Q: The target is a bifunctional (p)ppGpp synthetase/guanosine-3',5'-bis(diphosphate) 3'-pyrophosphohydrolase from Bacteroidota.

Target sequence: MIFKAIQFAAEKHSGQFRKGTNIPYMYHLMNVMKLLCDFDCTDEVITAGILHDVLEDTATTTEELERHFGKEVTSIVINDSEANKSLPWKTRKEITIQELNTTPLSSLYVAFADKFDNITAIDKDYTSIGEPFWSRFNAQKKEQLWYYSSLYAIFSNRLTSRNNQIDICLNKMKAILERLMLS

Starting minibinder: MEELEEISEEALEEVKEKPTNLREALEELYEFFEALIEILIEPEGYSVEDVLEVFLQDYLPSLQKWEERQQ

Here is the predicted structure of the unmutated complex.
């Protein structure tokens, strides 16, 4: 199941790169897989983590996803996908923040791994490039930091003390946010 | 080309002997993929397509065959 998901994601995300880089998008998905393994998640949660953007970023349908990976994996991917991409950026993120307060734990692990990898990548790039880094995003630095701080509050509230590796990642996310806010 | 082939051959040989369960195999898969990404950062002339081909056509299928043998 997991190796099949890696192959499927590689095909669906072919030619996709991390924004502003020549790094294949698969690197993000492999990092998410690694984090979910470290968090001792189930095979279904790890599979969903690898696939978490196929509905948003590719032509993959929910029917195709269910045919290949079943209902449980598909449900997790749906829960981690934005329902309406036509809404303004801030409205979409407010909806995401609200939904994460009540989303099932399986979907919350995937969301945490995804956003932790994103903030780690932001921290690395900001450390290297400085303030010009923020020009890569549609939203300004202030809005990005608002979003990730809001996410951190939810992740900390719901995930603290569930797993030692999660706690380590929560502490790292907090430290990154504090550093970026002072810059 | 020769550096990528050498890395690929070494990794494929390790797959034959090392993983004892799925989580160990995923750990090795991740480490191999990370090594491939490091090649892209260096000025070696490898394309993203070449690097991903090694991963998708050689290494990942070897682990899928390993998984089938565990059944």

A: The structures and binding effects discussed here are a model's presumably sensible estimates, and none has been measured.

Q: What does I37T+Q64L do to the binder?

A: Predicted binding is far weaker. In the starting design, I37 on helix 2 rests against the target's P24 and Y27, and Q64 on helix 3 meets the target's F3. A smaller, polar threonine may suit those rings poorly, but the variant cannot be placed reliably, and neither substitution is isolated. The starting design remains the incumbent.

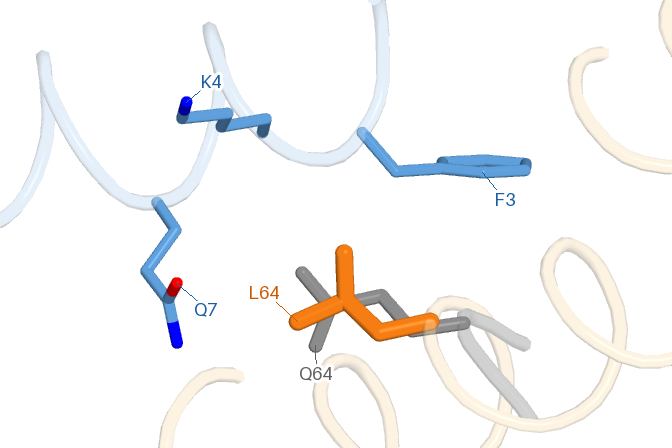
Q64L beside the target's F3, K4 and Q7, with the old side chain gray, the new one orange and target residues blue. Here and below, any dashes link polar atoms that lie close in one sampled model; the text counts only contacts that most of the models share.

Q: And L26A+E27A, on helix 2?

A: It scores far below the incumbent and is dropped. L26 lies against the target's I2, F3, M33 and C37, while E27 forms a salt bridge with the target's K34. Losing nonpolar bulk and a charge pair together may be too much, though there is no dependable model of the complex to check.

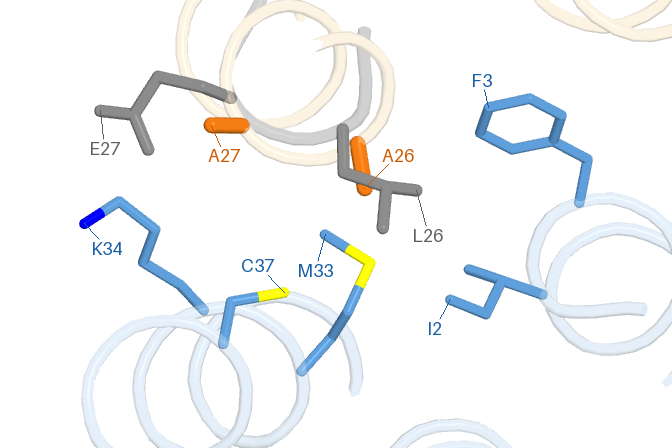
L26A+E27A with the target's I2, F3, M33, K34 and C37.

Q: How does V48H+L63F, on helix 3, fare?

A: It outperforms the start in silico and becomes the incumbent. V48 touches the target's F17 and P24, whereas histidine reaches I23, P24 and Y27 and hydrogen-bonds to Y27. Position 63 still meets the target's F3, now with a ring of its own. Either the polar anchor or the aromatic pairing could help.

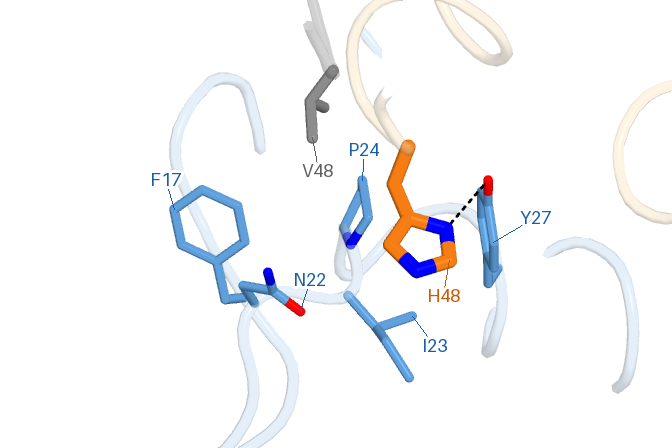
V48H with the target's F17, N22, I23, P24 and Y27.

Q: What about L22A+L29F, on helix 2?

A: This is predicted to bind worse, so it is set aside. Alanine gives up L22's contact with the target's F3 and only grazes D43. F29 keeps the target's F3 and M30 and adds I6, while the binder's H48 loses the target's I23. The extra bulk may shift the fit or fail to repay the loss at 22.

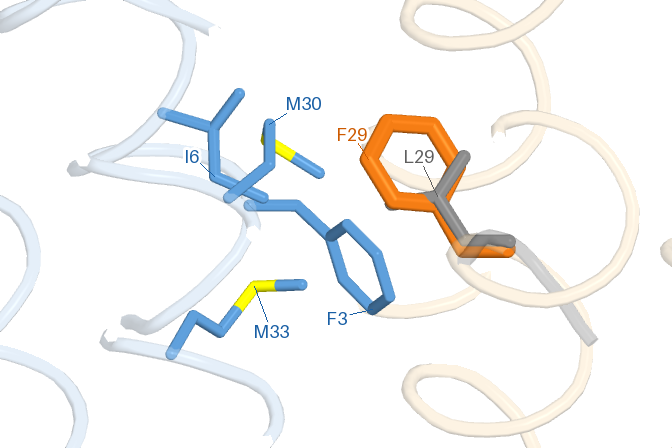
L29F with the target's F3, I6, M30 and M33.

Q: What comes of F33L+Q64L?

A: It scores level with the incumbent, which stays. Leucine at 33 keeps phenylalanine's contacts with the target's Y27 and M30, suggesting that a ring is not essential. L64 settles against the target's F3 and Q7, which glutamine only brushes, but the pair brings no net gain.

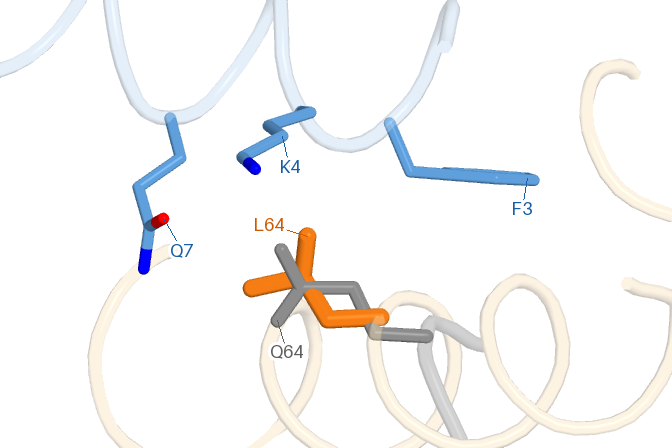
Q64L with the target's F3, K4 and Q7.

Q: And E49L+L52F, on helix 3?

A: Predicted binding is weaker, and neither is kept. E49 leans on the target's F17, but leucine there finds no lasting partner. L52 touches the target's P24 and M26, and phenylalanine retains only M26. More hydrophobic side chains apparently offer little if they fit less well.

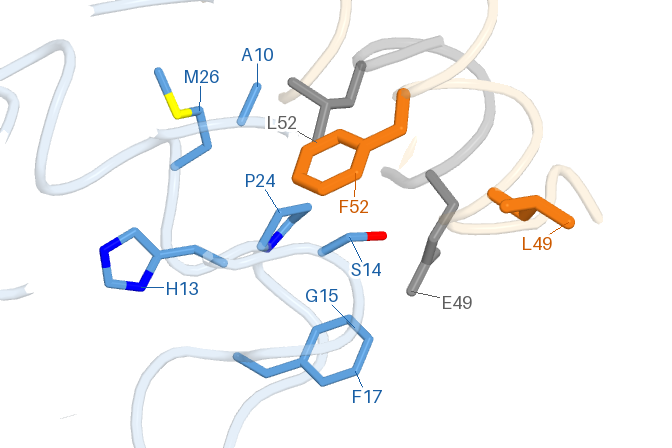
E49L+L52F with the target's A10, H13, S14, G15, F17, P24 and M26.

Q: What happens with R23L+Y30K, on helix 2?

A: It underperforms badly in silico and is discarded. R23 forms a salt bridge with the target's D43 and a hydrogen bond to the C41 backbone, both impossible for a leucine side chain. Y30 covers the target's M30, M33 and K34 and hydrogen-bonds to N31, so lysine would put like charge near K34. These are inferences, as the variant's placement is uncertain.

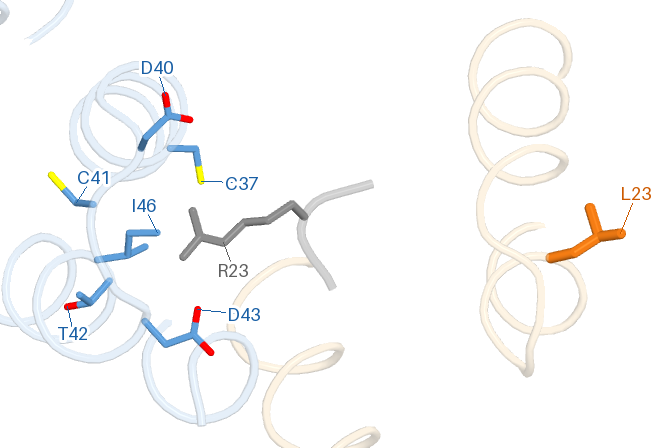
R23L, laid onto the earlier design's pose, with the target's C37, D40, C41, T42, D43 and I46.

Q: How about L56G+E67R, on helix 3?

A: It falls far below the incumbent's score and goes no further. L56 covers the target's A10, and E67 lies against the target's F3. Glycine removes a side chain and tends to loosen helices, while arginine reverses a charge. With no trustworthy bound arrangement, either could be responsible.

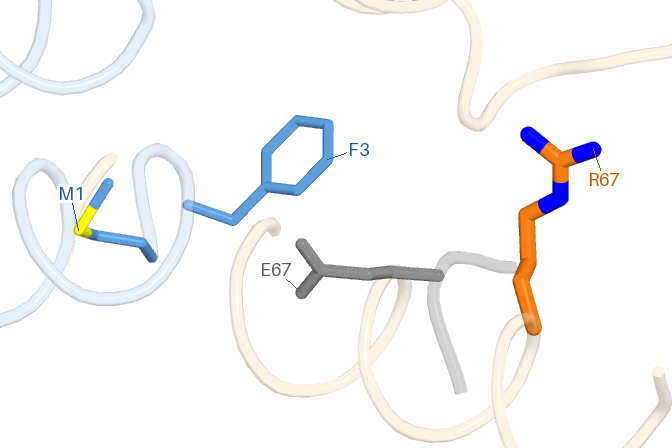
E67R, laid onto the earlier design's pose, with the target's M1 and F3.

Q: What does L60Q+Q64E do?

A: It is predicted to bind much worse, so the incumbent holds. Q60 keeps leucine's contacts with the target's F3, I6 and Q7 and adds a hydrogen bond to the F3 backbone. E64, like glutamine, is marginal. Burying a polar amide in a largely nonpolar patch may cost more than that bond returns. The binder's H48 also loses the target's P24 and trades its hydrogen bond to Y27 for a backbone one.

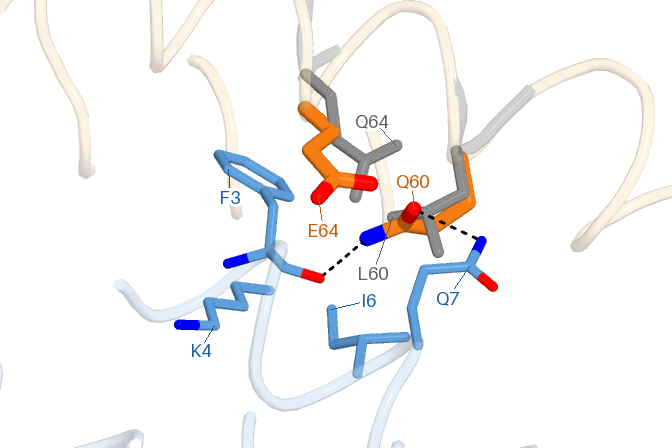
L60Q+Q64E with the target's F3, K4, I6 and Q7.

Q: And E49M+L60W?

A: Predicted binding is much weaker, and the pair is rejected. Tryptophan may be too large for leucine's place against the target's F3, I6 and Q7, and methionine may not reproduce E49's contact with the target's F17. The model offers no firm complex to tell these apart.

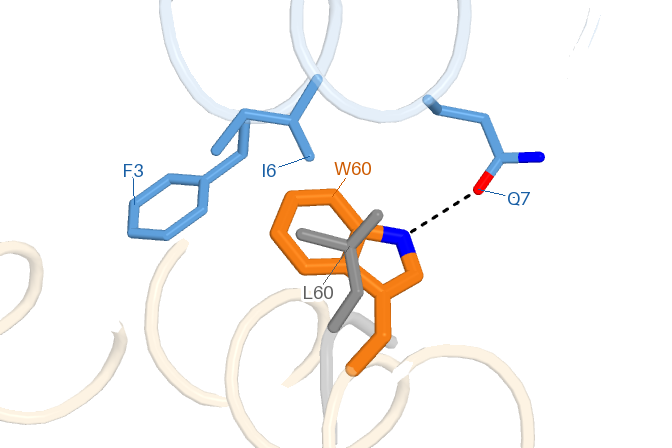
L60W with the target's F3, I6 and Q7.

Q: What about Y30K+F33V?

A: This scores far below the incumbent and is not kept. Both binder rings flanking the target's M30 are gone, and valine may be too short to reach the target's Y27. No convincing placement emerges. Y30K is shared with the earlier large drop, which makes it a suspect.

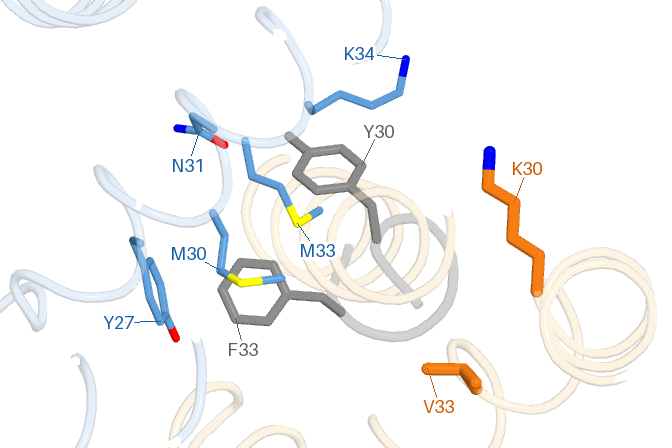
Y30K+F33V, laid onto the earlier design's pose, with the target's Y27, M30, N31, M33 and K34.

Q: How does F63Y+E67A compare?

A: Predicted binding is essentially unchanged, as is the incumbent. Both helix 3 positions touch the target's F3 before and after. This end of the helix seems to tolerate an added hydroxyl at 63 and a lost charge at 67.

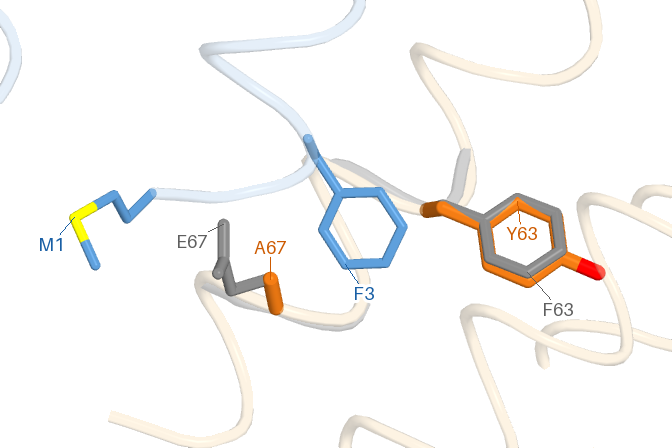
F63Y+E67A with the target's M1 and F3.

Q: And H48I+E67V?

A: It performs about equally in silico and is not adopted. Isoleucine keeps the target's P24 but loses I23 and Y27, hydrogen bond included, while V67 still meets the target's F3. Unless valine compensates, histidine's hydrogen bond looks dispensable.

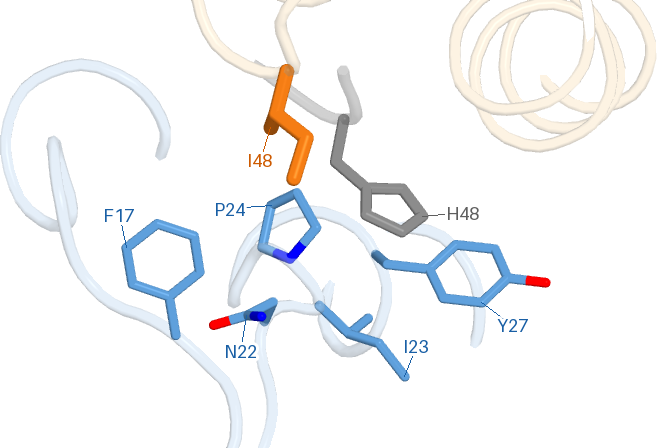
H48I with the target's F17, N22, I23, P24 and Y27.

Q: What comes of L26A+P43E?

A: It ties with the incumbent in predicted binding, so nothing carries forward. A26 keeps the target's I2 and F3 and trades C37 for M33. The binder's R23 moves its salt bridge from the target's D43 to D40, and the binder's loop position 43 has no stable contact either way. Alanine can evidently be accommodated at 26, so the earlier drop may have depended on E27A or that design's background.

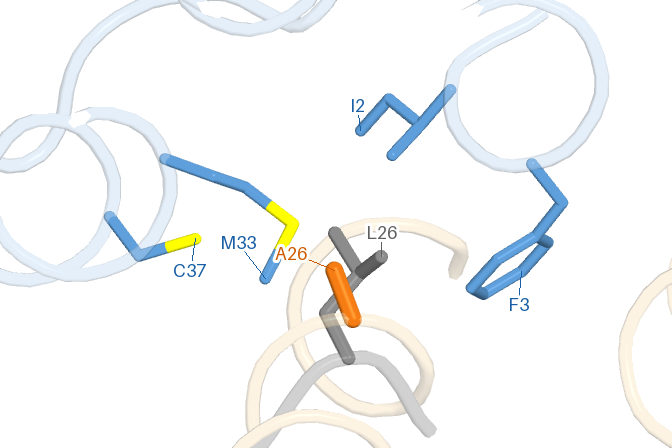
L26A with the target's I2, F3, M33 and C37.

Q: What does L29M+L60Y do?

A: It underperforms the incumbent in silico and is dropped. M29 extends from the target's F3 and M30 to I6 and M33. Y60 hydrogen-bonds to the target's F3 backbone but loses Q7. The added contacts do not explain the decline, though every replacement for L60 so far has come in a lower-scoring pair.

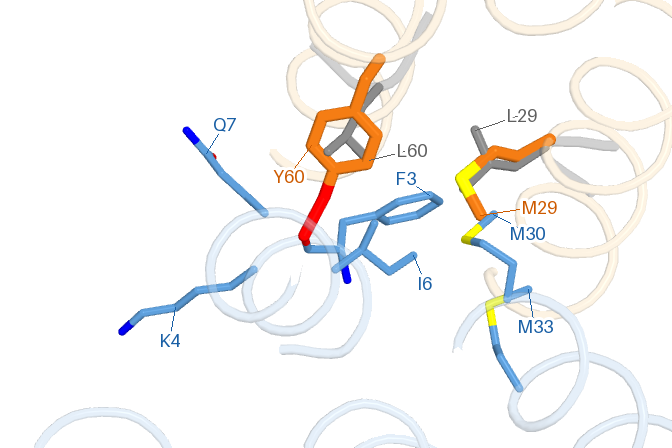
L29M+L60Y with the target's F3, K4, I6, Q7, M30 and M33.

Q: And Y30K+F33A?

A: Predicted binding is far weaker, leaving the incumbent in place. Alanine would leave the target's Y27 and M30 less covered, and lysine again replaces the ring beside the target's K34. The bound geometry is unresolved, and Y30K is never tested alone, so the blame stays shared.

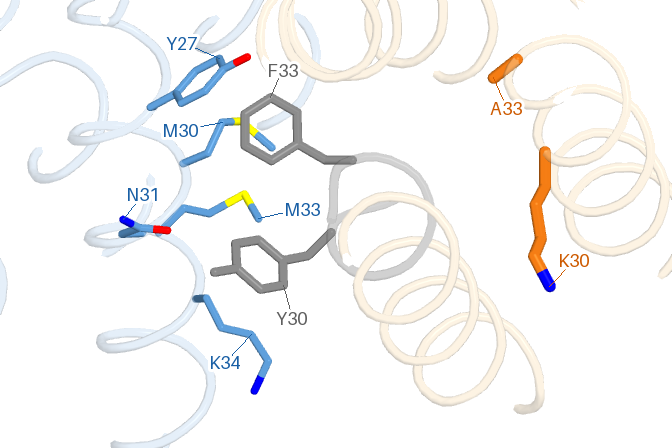
Y30K+F33A, laid onto the earlier design's pose, with the target's Y27, M30, N31, M33 and K34.

Q: How does L26A+Q64L fare?

A: It scores above the incumbent and replaces it. A26 touches the target's F3 and M33, giving up I2 and C37, and L64 makes firmer contact than glutamine with the target's F3, K4 and Q7. The binder's R23 leaves the target's C41 and D43 for C37 and a salt bridge with D40. Each substitution has appeared in a neutral pair, so the gain may need both, perhaps by reseating the helices around F3.

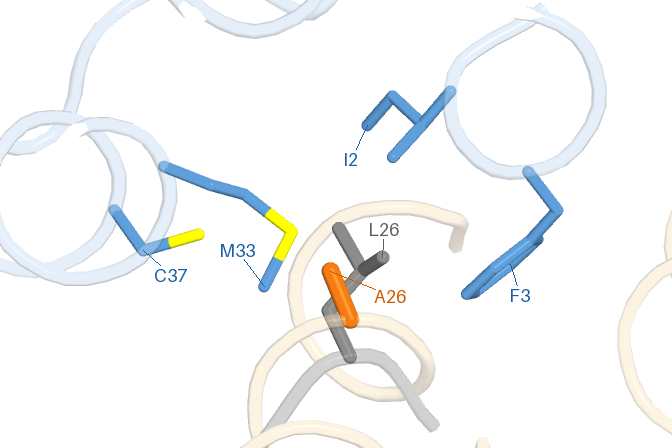
L26A with the target's I2, F3, M33 and C37.

Q: What about L22Q+E27L?

A: This is predicted to bind better and becomes the incumbent. Glutamine exchanges L22's contacts with the target's F3 and D43 for hydrogen bonds to the backbone of M1 and I2. E27, by now without its salt bridge, touches the target's C37 and sits near the like-charged D38. Leucine removes that likely repulsion and lies along K34 and C37. Both changes plausibly contribute.

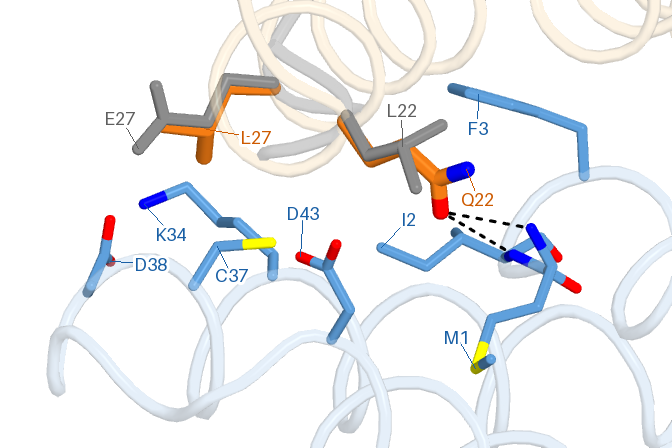
L22Q+E27L with the target's M1, I2, F3, K34, C37, D38 and D43.

Q: Which design is best overall?

A: That last incumbent, which carries L22Q+L26A+E27L+V48H+L63F+Q64L. It scores far above the start, with a confidently modelled interface.

Final sequence: MEELEEISEEALEEVKEKPTNQREAALELYEFFEALIEILIEPEGYSHEDVLEVFLQDYLPSFLKWEERQQ

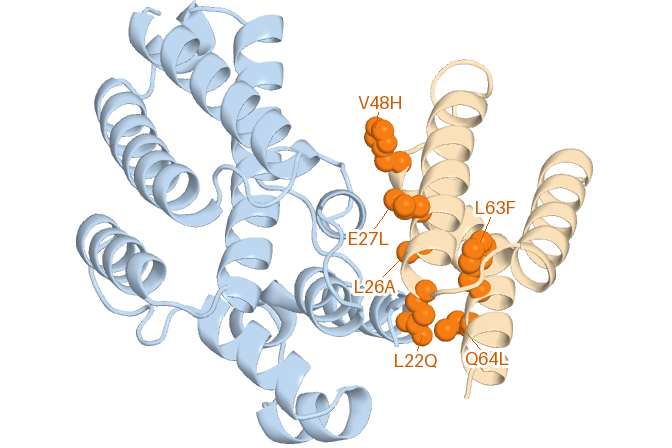
The whole final complex, with the target pale blue, the binder pale orange and side chains that differ from the start as orange spheres.

Q: What does this target want from a binder?

A: The predictions favor nonpolar cover around the target's F3, supplied by the binder's A25, A26, L29, L60, F63, L64 and W66. Leucine looks best suited to 60, while 63 accepts phenylalanine or tyrosine. The target's Y27 and M30 favor sizeable, uncharged partners: the binder's Y30, phenylalanine or leucine at 33, I37 and F55. Nearby, the binder's L52 covers the target's P24 and M26, and L56 covers A10.

Polar groups fit at the edges, with the binder's Q22 bonding to the target's N-terminal backbone and R23 pairing with a target aspartate. Position 48 takes histidine or isoleucine, and 27 does well as leucine beside the target's K34 and C37.

Since substitutions all come in pairs, the cautions are inferences. The predictions argue against lysine at 30, very small residues at 33, glycine at 56, polar or oversized residues at 60, and extra bulk at 29 or 52.